# Mutating an antibody Fv against an EthD domain-containing protein

Target, an EthD domain-containing protein (possibly one domain of it): MFKLITLLKRRPGMTREAFRDHYESRHRLIGEKYLTGFADHYVRRYVEPLPGGGEPGHDVIMEIWLPDRARFEALMRRLAEPEAAAEIAEDEERLFDRAATLTFTVSEVASVMN

Starting Fv: VH: QVQLQESGPGLVKPSETLSLTCTVSGFSRRNYAYHWVRQAPGKGLEWLGVIFYFGIKEYNTPFTSRLTISVDTSKNQFSLKLSSVTAADTAVYYCARGDYHDFDHWGQGTLVTVSS VL: EIVLTQSPDFQSVTPKEKVTITCRASQSVKKFVHWYQQKPDQSPKLLIKHASTLQSGIPSRFSGSGSGTDFTLTINSLEAEDAATYYCQQAKSLPITFGQGTKLEIK

This is the structural model for those sequences.
Amino acid sequence: MFKLITLLKRRPGMTREAFRDHYESRHRLIGEKYLTGFADHYVRRYVEPLPGGGEPGHDVIMEIWLPDRARFEALMRRLAEPEAAAEIAEDEERLFDRAATLTFTVSEVASVMN
Amino acid sequence: QVQLQESGPGLVKPSETLSLTCTVSGFSRRNYAYHWVRQAPGKGLEWLGVIFYFGIKEYNTPFTSRLTISVDTSKNQFSLKLSSVTAADTAVYYCARGDYHDFDHWGQGTLVTVSS
Amino acid sequence: EIVLTQSPDFQSVTPKEKVTITCRASQSVKKFVHWYQQKPDQSPKLLIKHASTLQSGIPSRFSGSGSGTDFTLTINSLEAEDAATYYCQQAKSLPITFGQGTKLEIK
């Protein structure tokens, strides 16, 4: 299981409300277009700061889960196609501070909770 | 403030392998695609291939049998190997980066001459 | 493979004049064309992406237009420093391809 994690910051000057509305009404649909058939999960986790926590560094933790290495590589090739890359990047420029974007994979160790 | 720098031998004999390295310096918070582009003396630009983050590669069709692009993440380097070279491979070789097939940063270029 | 044909190949231009360079694609590339400037002994420099988006730090005298198969780079009032070779590039399909270049010289 590959879990691809992306940390995203809204474009300067956007409210959190406008950001979420655009992401869920426009950018999510672009994401679903390219992720369908590849990803098992596509999740946007909107950061809700705790009281006194200050301005968070990112507004969304976005997760894409893929079942294996072969599916992960197939998705990366699809996203690298010139037309797909350009469509995604153009909408990202309307929505995100792209200089703040961080993408990585994780290894998980879970506790058993009774 | 990202900088790309090509390095490698400037002279290669026919039928041998041309080998170049691009060293990437400067911090980047984004994953970029890294490209090799060449320019024969007095000629235009020719795209050779790309390596994406996570190691995915695509090569220009005429080069698929001769070209290898690789990455060494521990050294922030990516490399070009072009086998079985001829005089037609004499060119300035550039490494470049971009995120939707634009080339927003380029190395200074290195001239490789193929001559016996 | 998508072939890009630039016109003209070469042009000698008087300062302050308007310059137009064209790029024609062998098939539609929608808006996925970029323009580069290359001065002698220098690396190419991105001027315009996606046909018309001027890059940060590029003088406003440069502009781009077009879609489909026909694209234009315009320099509205040529400066001496604009003497260079200009390339269009398509970003629609692999392999990535460039026009043959247009060399501008100052009269």

The site was largely helical, running from a hydrophobic patch (F72, M76, A80, P82) through an acidic stretch (E83, E90, E93) to R98. The heavy chain (HC) covered most of the patch and R98, while lysines of the light chain (LC) met the glutamates.

Binder residues carry HC or LC, and unprefixed residues are the target's. Numbering is sequential along each chain and follows no antibody scheme. All structures and binding outcomes were predicted, and none was measured.

## Mutant 1

HC R30Y, HC Y100S and HC H101Y were made together. HC R30 had hydrogen-bonded to the R98 backbone despite their like charges, HC Y100 had rested on A85 and A89, and HC H101 had contacted P82 and the A80 backbone.

The modelled interaction got stronger, and this mutant became the incumbent. In a shifted pose, HC Y30 lay against L102, HC S100 kept A85, HC Y101 preserved the histidine's contacts, and HC N31 gained a backbone hydrogen bond to R98. Relief of repulsion near R98 may have helped, but no mutation was isolated.

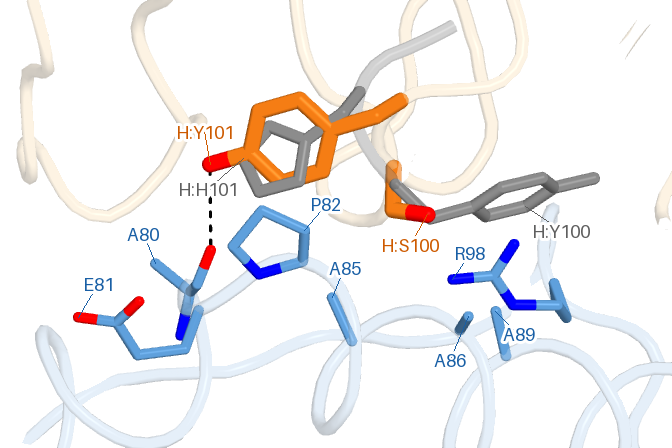
HC H101Y and HC Y100S near A80, P82, A85 and A89, with old side chains gray, new ones orange and target residues blue. The close-ups each come from a single predicted structure, whose polar contacts are dashed; the discussion ignores those that don't recur across predictions.

## Mutant 2

HC Y32N, HC E58H and LC K30Y replaced a tyrosine that grazed R98 and two residues salt-bridged to R77 and E83, respectively.

The calculation disfavored the set. Both bridges disappeared, HC H58 only brushed A80, and HC N31 lost its bond to R98. The accumulated loss of polar contacts was a plausible cause.

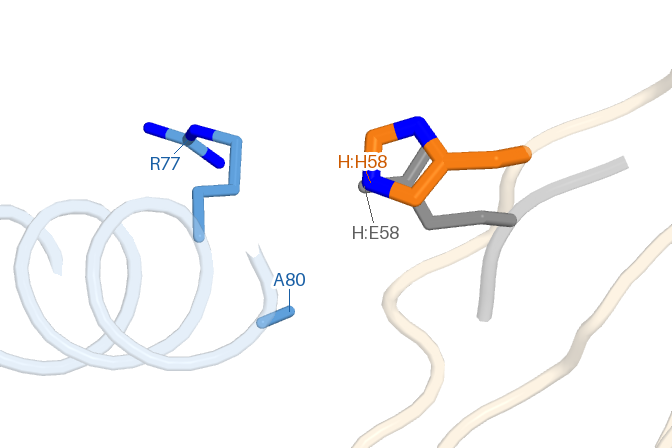
HC E58H beside R77 and A80.

## Mutant 3

Next came HC Y30V, HC N31S and LC K30N. The old residues had, in order, leaned on L102, hydrogen-bonded to R98 and T101, and paired with E83.

Predicted binding weakened. HC V30 and LC N30 made only glancing contacts, and HC S31 made no lasting one. Trimming two neighboring CDR-H1 residues may have loosened that loop's hold.

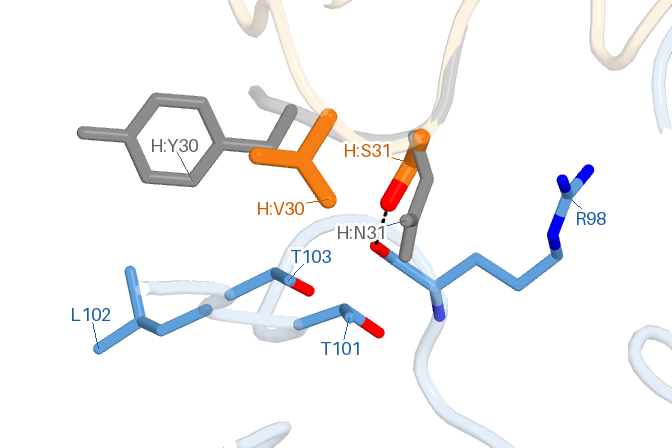
HC Y30V and HC N31S with R98, T101, L102 and T103.

## Mutant 4

HC R29D reversed the charge of a CDR-H1 residue that had no stable contact with the target.

The modelled interaction was essentially unchanged, and the incumbent stayed. The aspartate also made no lasting contact, which probably explained why its charge mattered little.

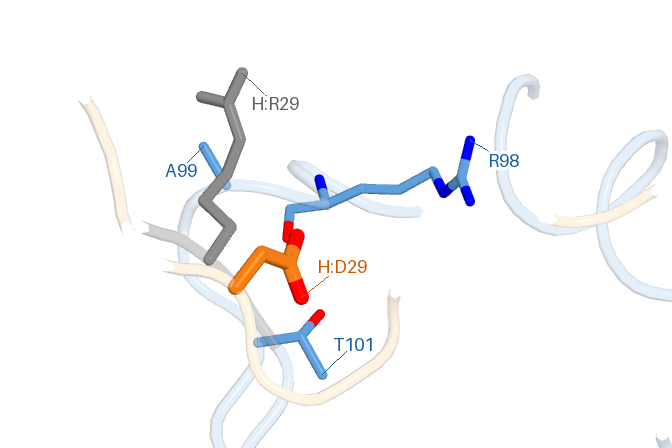
HC R29D, shown with R98, A99 and T101.

## Mutant 5

HC S100L put leucine in place of the CDR-H3 serine that sat against A85.

The calculation strongly disfavored it. No reliable pose emerged, so new contacts could not be read. A branched side chain may fit poorly against this helix, although size alone was not the explanation, since the starting design had accommodated tyrosine.

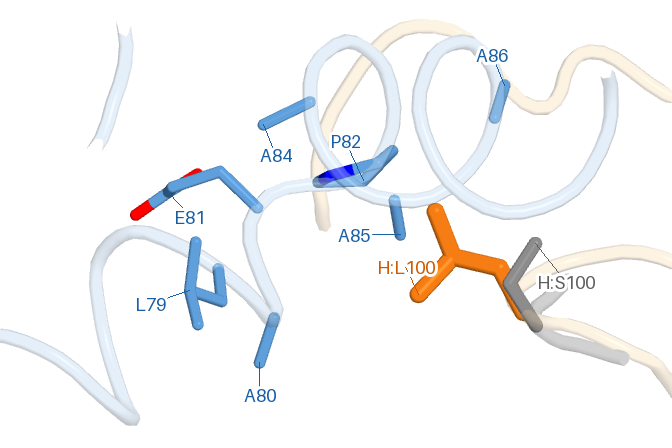
HC S100L laid onto the incumbent's pose, near A80, P82 and A85.

## Mutant 6

This mutant combined HC R29W, LC A91V and LC K92F. HC R29 had been out of contact; in CDR-L3, LC A91 had skimmed P82 and E83, and LC K92 had formed a salt bridge with E83.

The computed interaction came out weaker. LC F92 still lay against E83 but could not pair with its charge, and the bridge from HC E58 to R77 also went. The other two positions changed little in their contacts, making the lysine's loss the likeliest cause, though unproven.

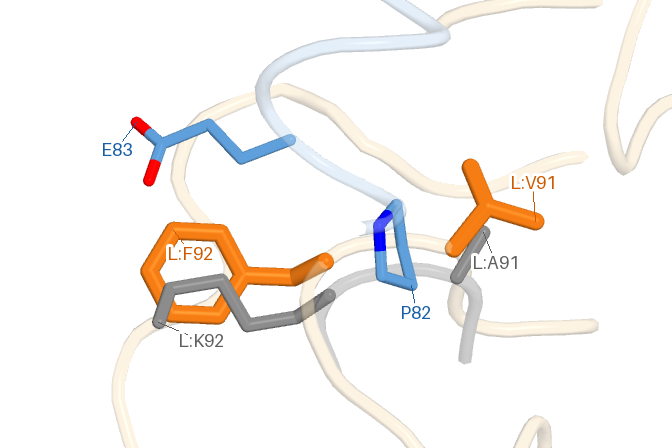
LC K92F and LC A91V next to P82 and E83.

## Mutant 7

HC R29D returned with HC N31T and HC F52A. HC R29 had no steady partner, HC N31 had bonded to R98 and T101, and HC F52 in CDR-H2 had covered A80.

The calculation showed no clear preference, so the incumbent was kept. HC T31 only grazed T101 and HC A52 lost contact, but HC Y53 settled onto L79 and A80, and HC I56 onto E73. That repacking may have offset the losses.

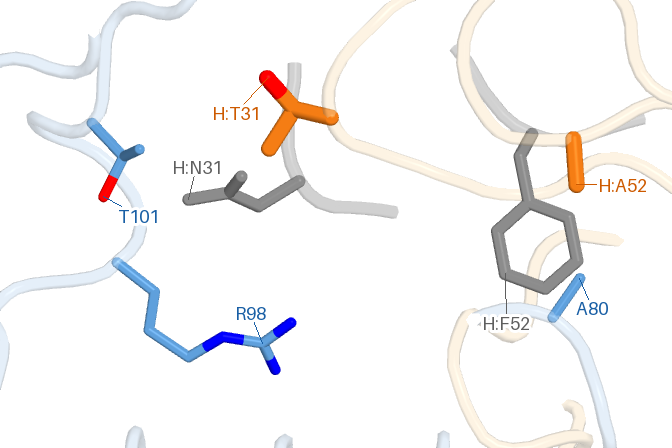
HC N31T and HC F52A with A80, R98 and T101.

## Mutant 8

LC K30L changed only the CDR-L1 lysine that paired with E83.

Predicted binding held level, and the mutation was not retained. The leucine scarcely reached E83, while HC F52 picked up A85. This bridge appeared dispensable, perhaps because LC K92 served the same glutamate, so its loss alone was unlikely to explain mutants 2 and 3.

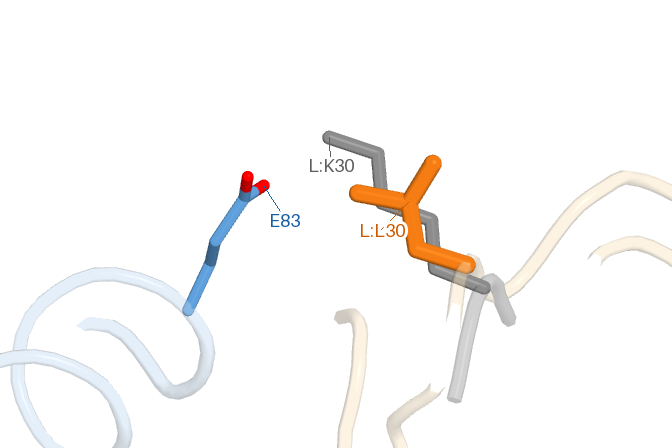
LC K30L beside E83.

## Mutant 9

HC R29S, at the noncontacting position, accompanied HC D99G and HC Y101H in CDR-H3. HC D99 had formed a salt bridge with R98 while lying near E93, and HC Y101 had held P82 and the A80 backbone.

The modelled interaction became far weaker. The pose moved, HC G99 had no stable contact, HC H101 only brushed its partners, and LC K49 parted from E93. Histidine had made those contacts in the starting design, so suspicion fell mainly on the glycine, which removed a charge pair and could have made the loop more flexible.

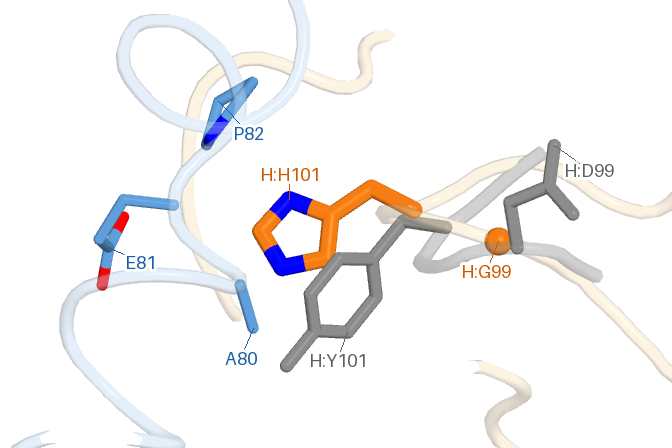
HC Y101H and HC D99G near A80, E81 and P82, with the old binder laid onto the new pose.

## Mutant 10

LC K49H altered a framework lysine that was salt-bridged to E93.

This single mutation was disfavored by the calculation. Histidine, shorter and mostly neutral, made no lasting contact, and HC F54 came off M76. The position seemed to need lysine's reach and charge.

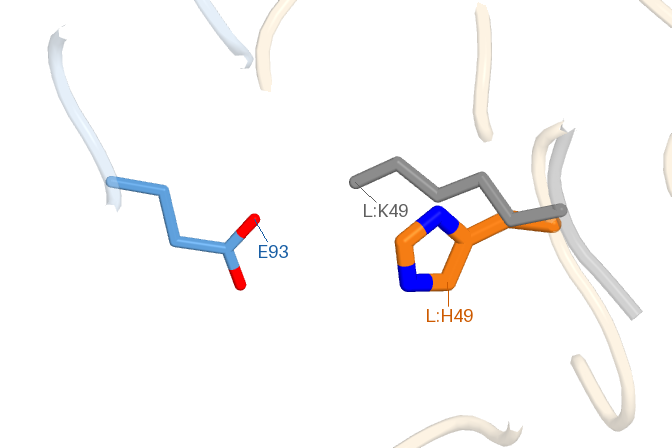
LC K49H beside E93.

## Mutant 11

HC R29K, HC Y32R and HC F54L were combined. The first position had been out of contact, the second had grazed R98, and the third, in CDR-H2, had rested on M76.

Little changed in predicted binding, and the incumbent stood. HC R32 brought a like charge near R98, and HC L54 only skimmed M76 and T103. New packing of HC I56 on E73 and HC S100 on A86 may have compensated.

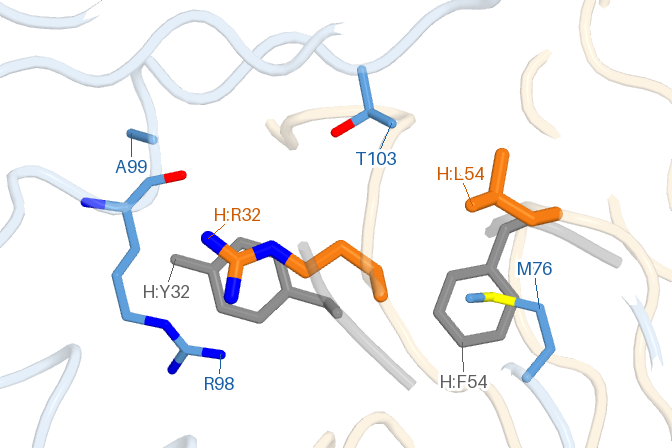
HC F54L and HC Y32R with M76, R98 and T103.

## Mutant 12

HC F54R, alone, replaced the ring that lay on M76.

A weaker modelled interaction resulted. The arginine hardly met M76 or T103, and the bridge from LC K49 to E93 was lost. Since leucine had been tolerated in mutant 11, a charge beside the nonpolar methionine was a likelier problem than loss of the ring.

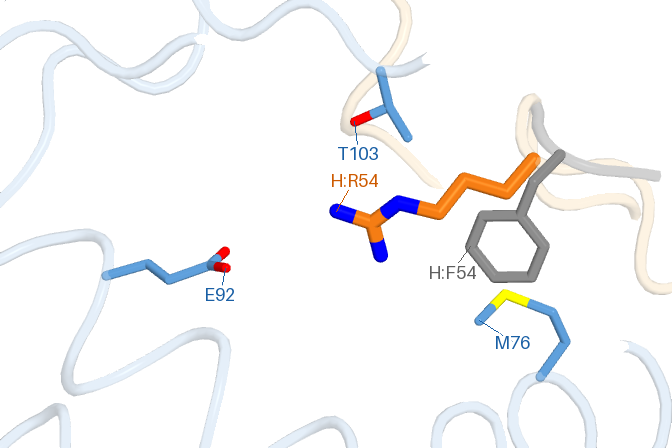
HC F54R with M76, E92 and T103.

## Mutant 13

HC Y30Q, HC F54M and the reversion HC S100Y changed residues that had touched L102, M76 and A85, respectively.

The calculation favored the incumbent over this mutant. HC Q30 hydrogen-bonded to the T103 backbone, and HC Y100 regained A89 and bonded to E92. However, HC M54 made only faint contacts, and HC E58 lost R77. The new hydrogen bonds perhaps did not repay the cost of shedding water and of the lost packing.

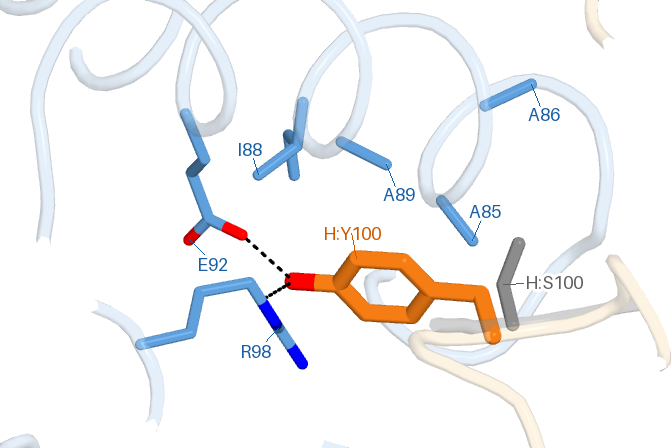
HC S100Y near A85, A89 and E92.

## Mutant 14

The mutations were HC N31R, HC S100A and LC L94F. The old residues had, in order, bonded to R98 and T101, sat against A85, and covered P82.

Computed binding fell. HC R31 gained a salt bridge to E92 but pressed against the like-charged R98. HC A100 left A85, LC F94 left P82, and LC K49 lost E93. One new bridge apparently could not offset these scattered losses.

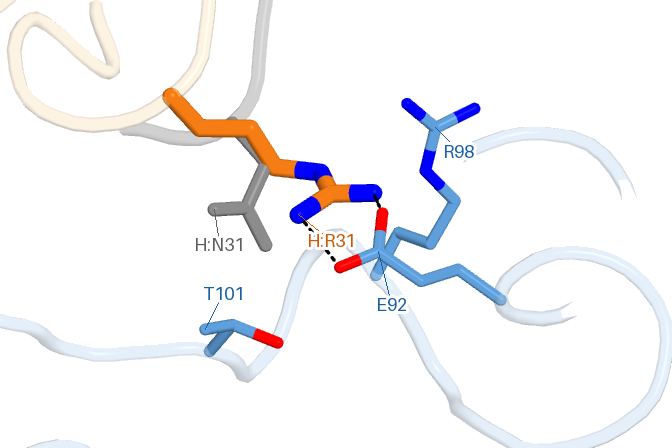
HC N31R with E92, R98 and T101.

## Mutant 15

LC H50W enlarged a CDR-L2 residue that had only brushed A86 and E90.

The calculation favored it, and it became the incumbent. Tryptophan spread across A89, E90 and E93, HC Y53 gained a hydrogen bond to R98, and HC F52 and HC I56 added packing. The broad indole probably covered the alanine and the glutamates' carbon stems well enough to outweigh two lost contacts, HC E58 with R77 and LC F32 with E83.

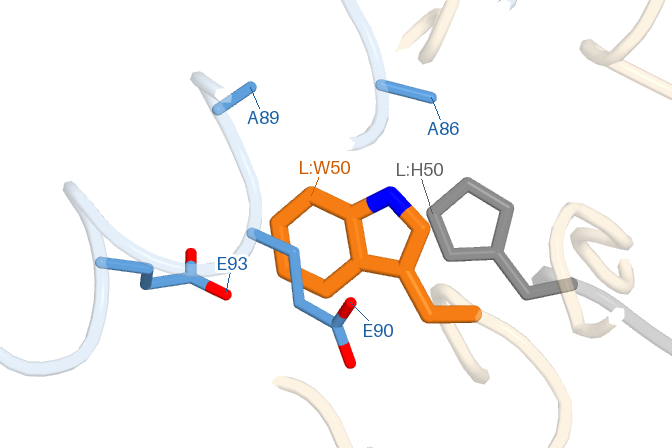
LC H50W with A86, A89, E90 and E93.

## Mutant 16

HC F52A, LC A91S and LC S93E were made on the new incumbent. HC F52 had covered A80 and A85, while both CDR-L3 residues had made only light contacts around P82.

Predicted binding weakened sharply. HC A52 scarcely reached A80, the LC contacts stayed marginal, and the hydrogen bonds of HC N31 and HC Y53 around R98 vanished. HC F52A had been tolerated in mutant 7, so the ring may have mattered more in this background, or the added glutamate may have been unwelcome near E83.

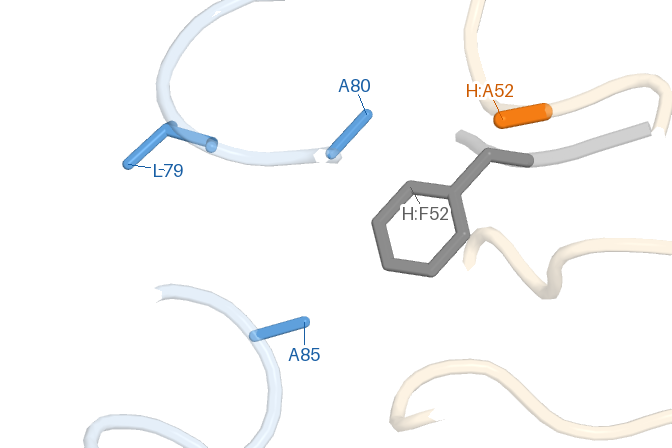
HC F52A near L79, A80 and A85.

## The final design and what the target wants

Mutant 15 was the best overall, carrying HC R30Y, HC Y100S, HC H101Y and LC H50W. Its modelled interaction was far stronger than the start's, and its interface was confidently predicted.

Final Fv: VH: QVQLQESGPGLVKPSETLSLTCTVSGFSRYNYAYHWVRQAPGKGLEWLGVIFYFGIKEYNTPFTSRLTISVDTSKNQFSLKLSSVTAADTAVYYCARGDSYDFDHWGQGTLVTVSS VL: EIVLTQSPDFQSVTPKEKVTITCRASQSVKKFVHWYQQKPDQSPKLLIKWASTLQSGIPSRFSGSGSGTDFTLTINSLEAEDAATYYCQQAKSLPITFGQGTKLEIK

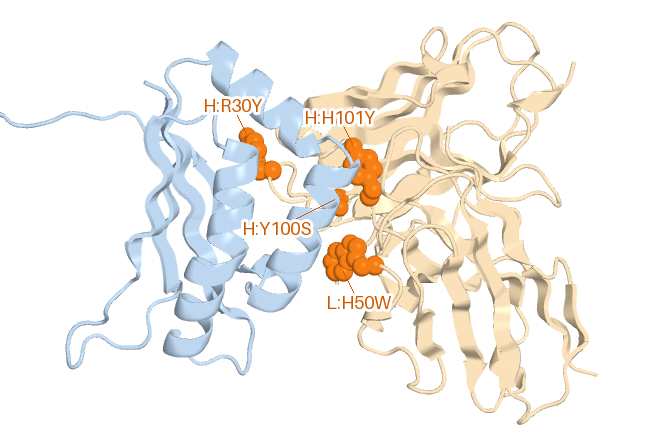
The final complex, with the target pale blue, the binder pale orange and side chains that differ from the start as orange spheres.

The predictions favored broad aromatic or nonpolar side chains over the helical surface, most clearly LC W50 across A89, E90 and E93. HC F52, HC F54, HC Y101 and LC L94 covered the patch from F72 to A85. Serine was preferred at HC position 100, though its gain was never isolated.

They also favored particular charge pairs: LC K49 with E93 and, on evidence from combined mutations, HC D99 with R98 and LC K92 with E83. HC N31 and HC Y53 supplied neutral hydrogen bonds around R98, whereas HC R29 and LC K30 each tolerated a single replacement.

The calculation argued against leucine at HC position 100, arginine beside M76, and giving up the lysine at E93 or stripping several polar contacts at once.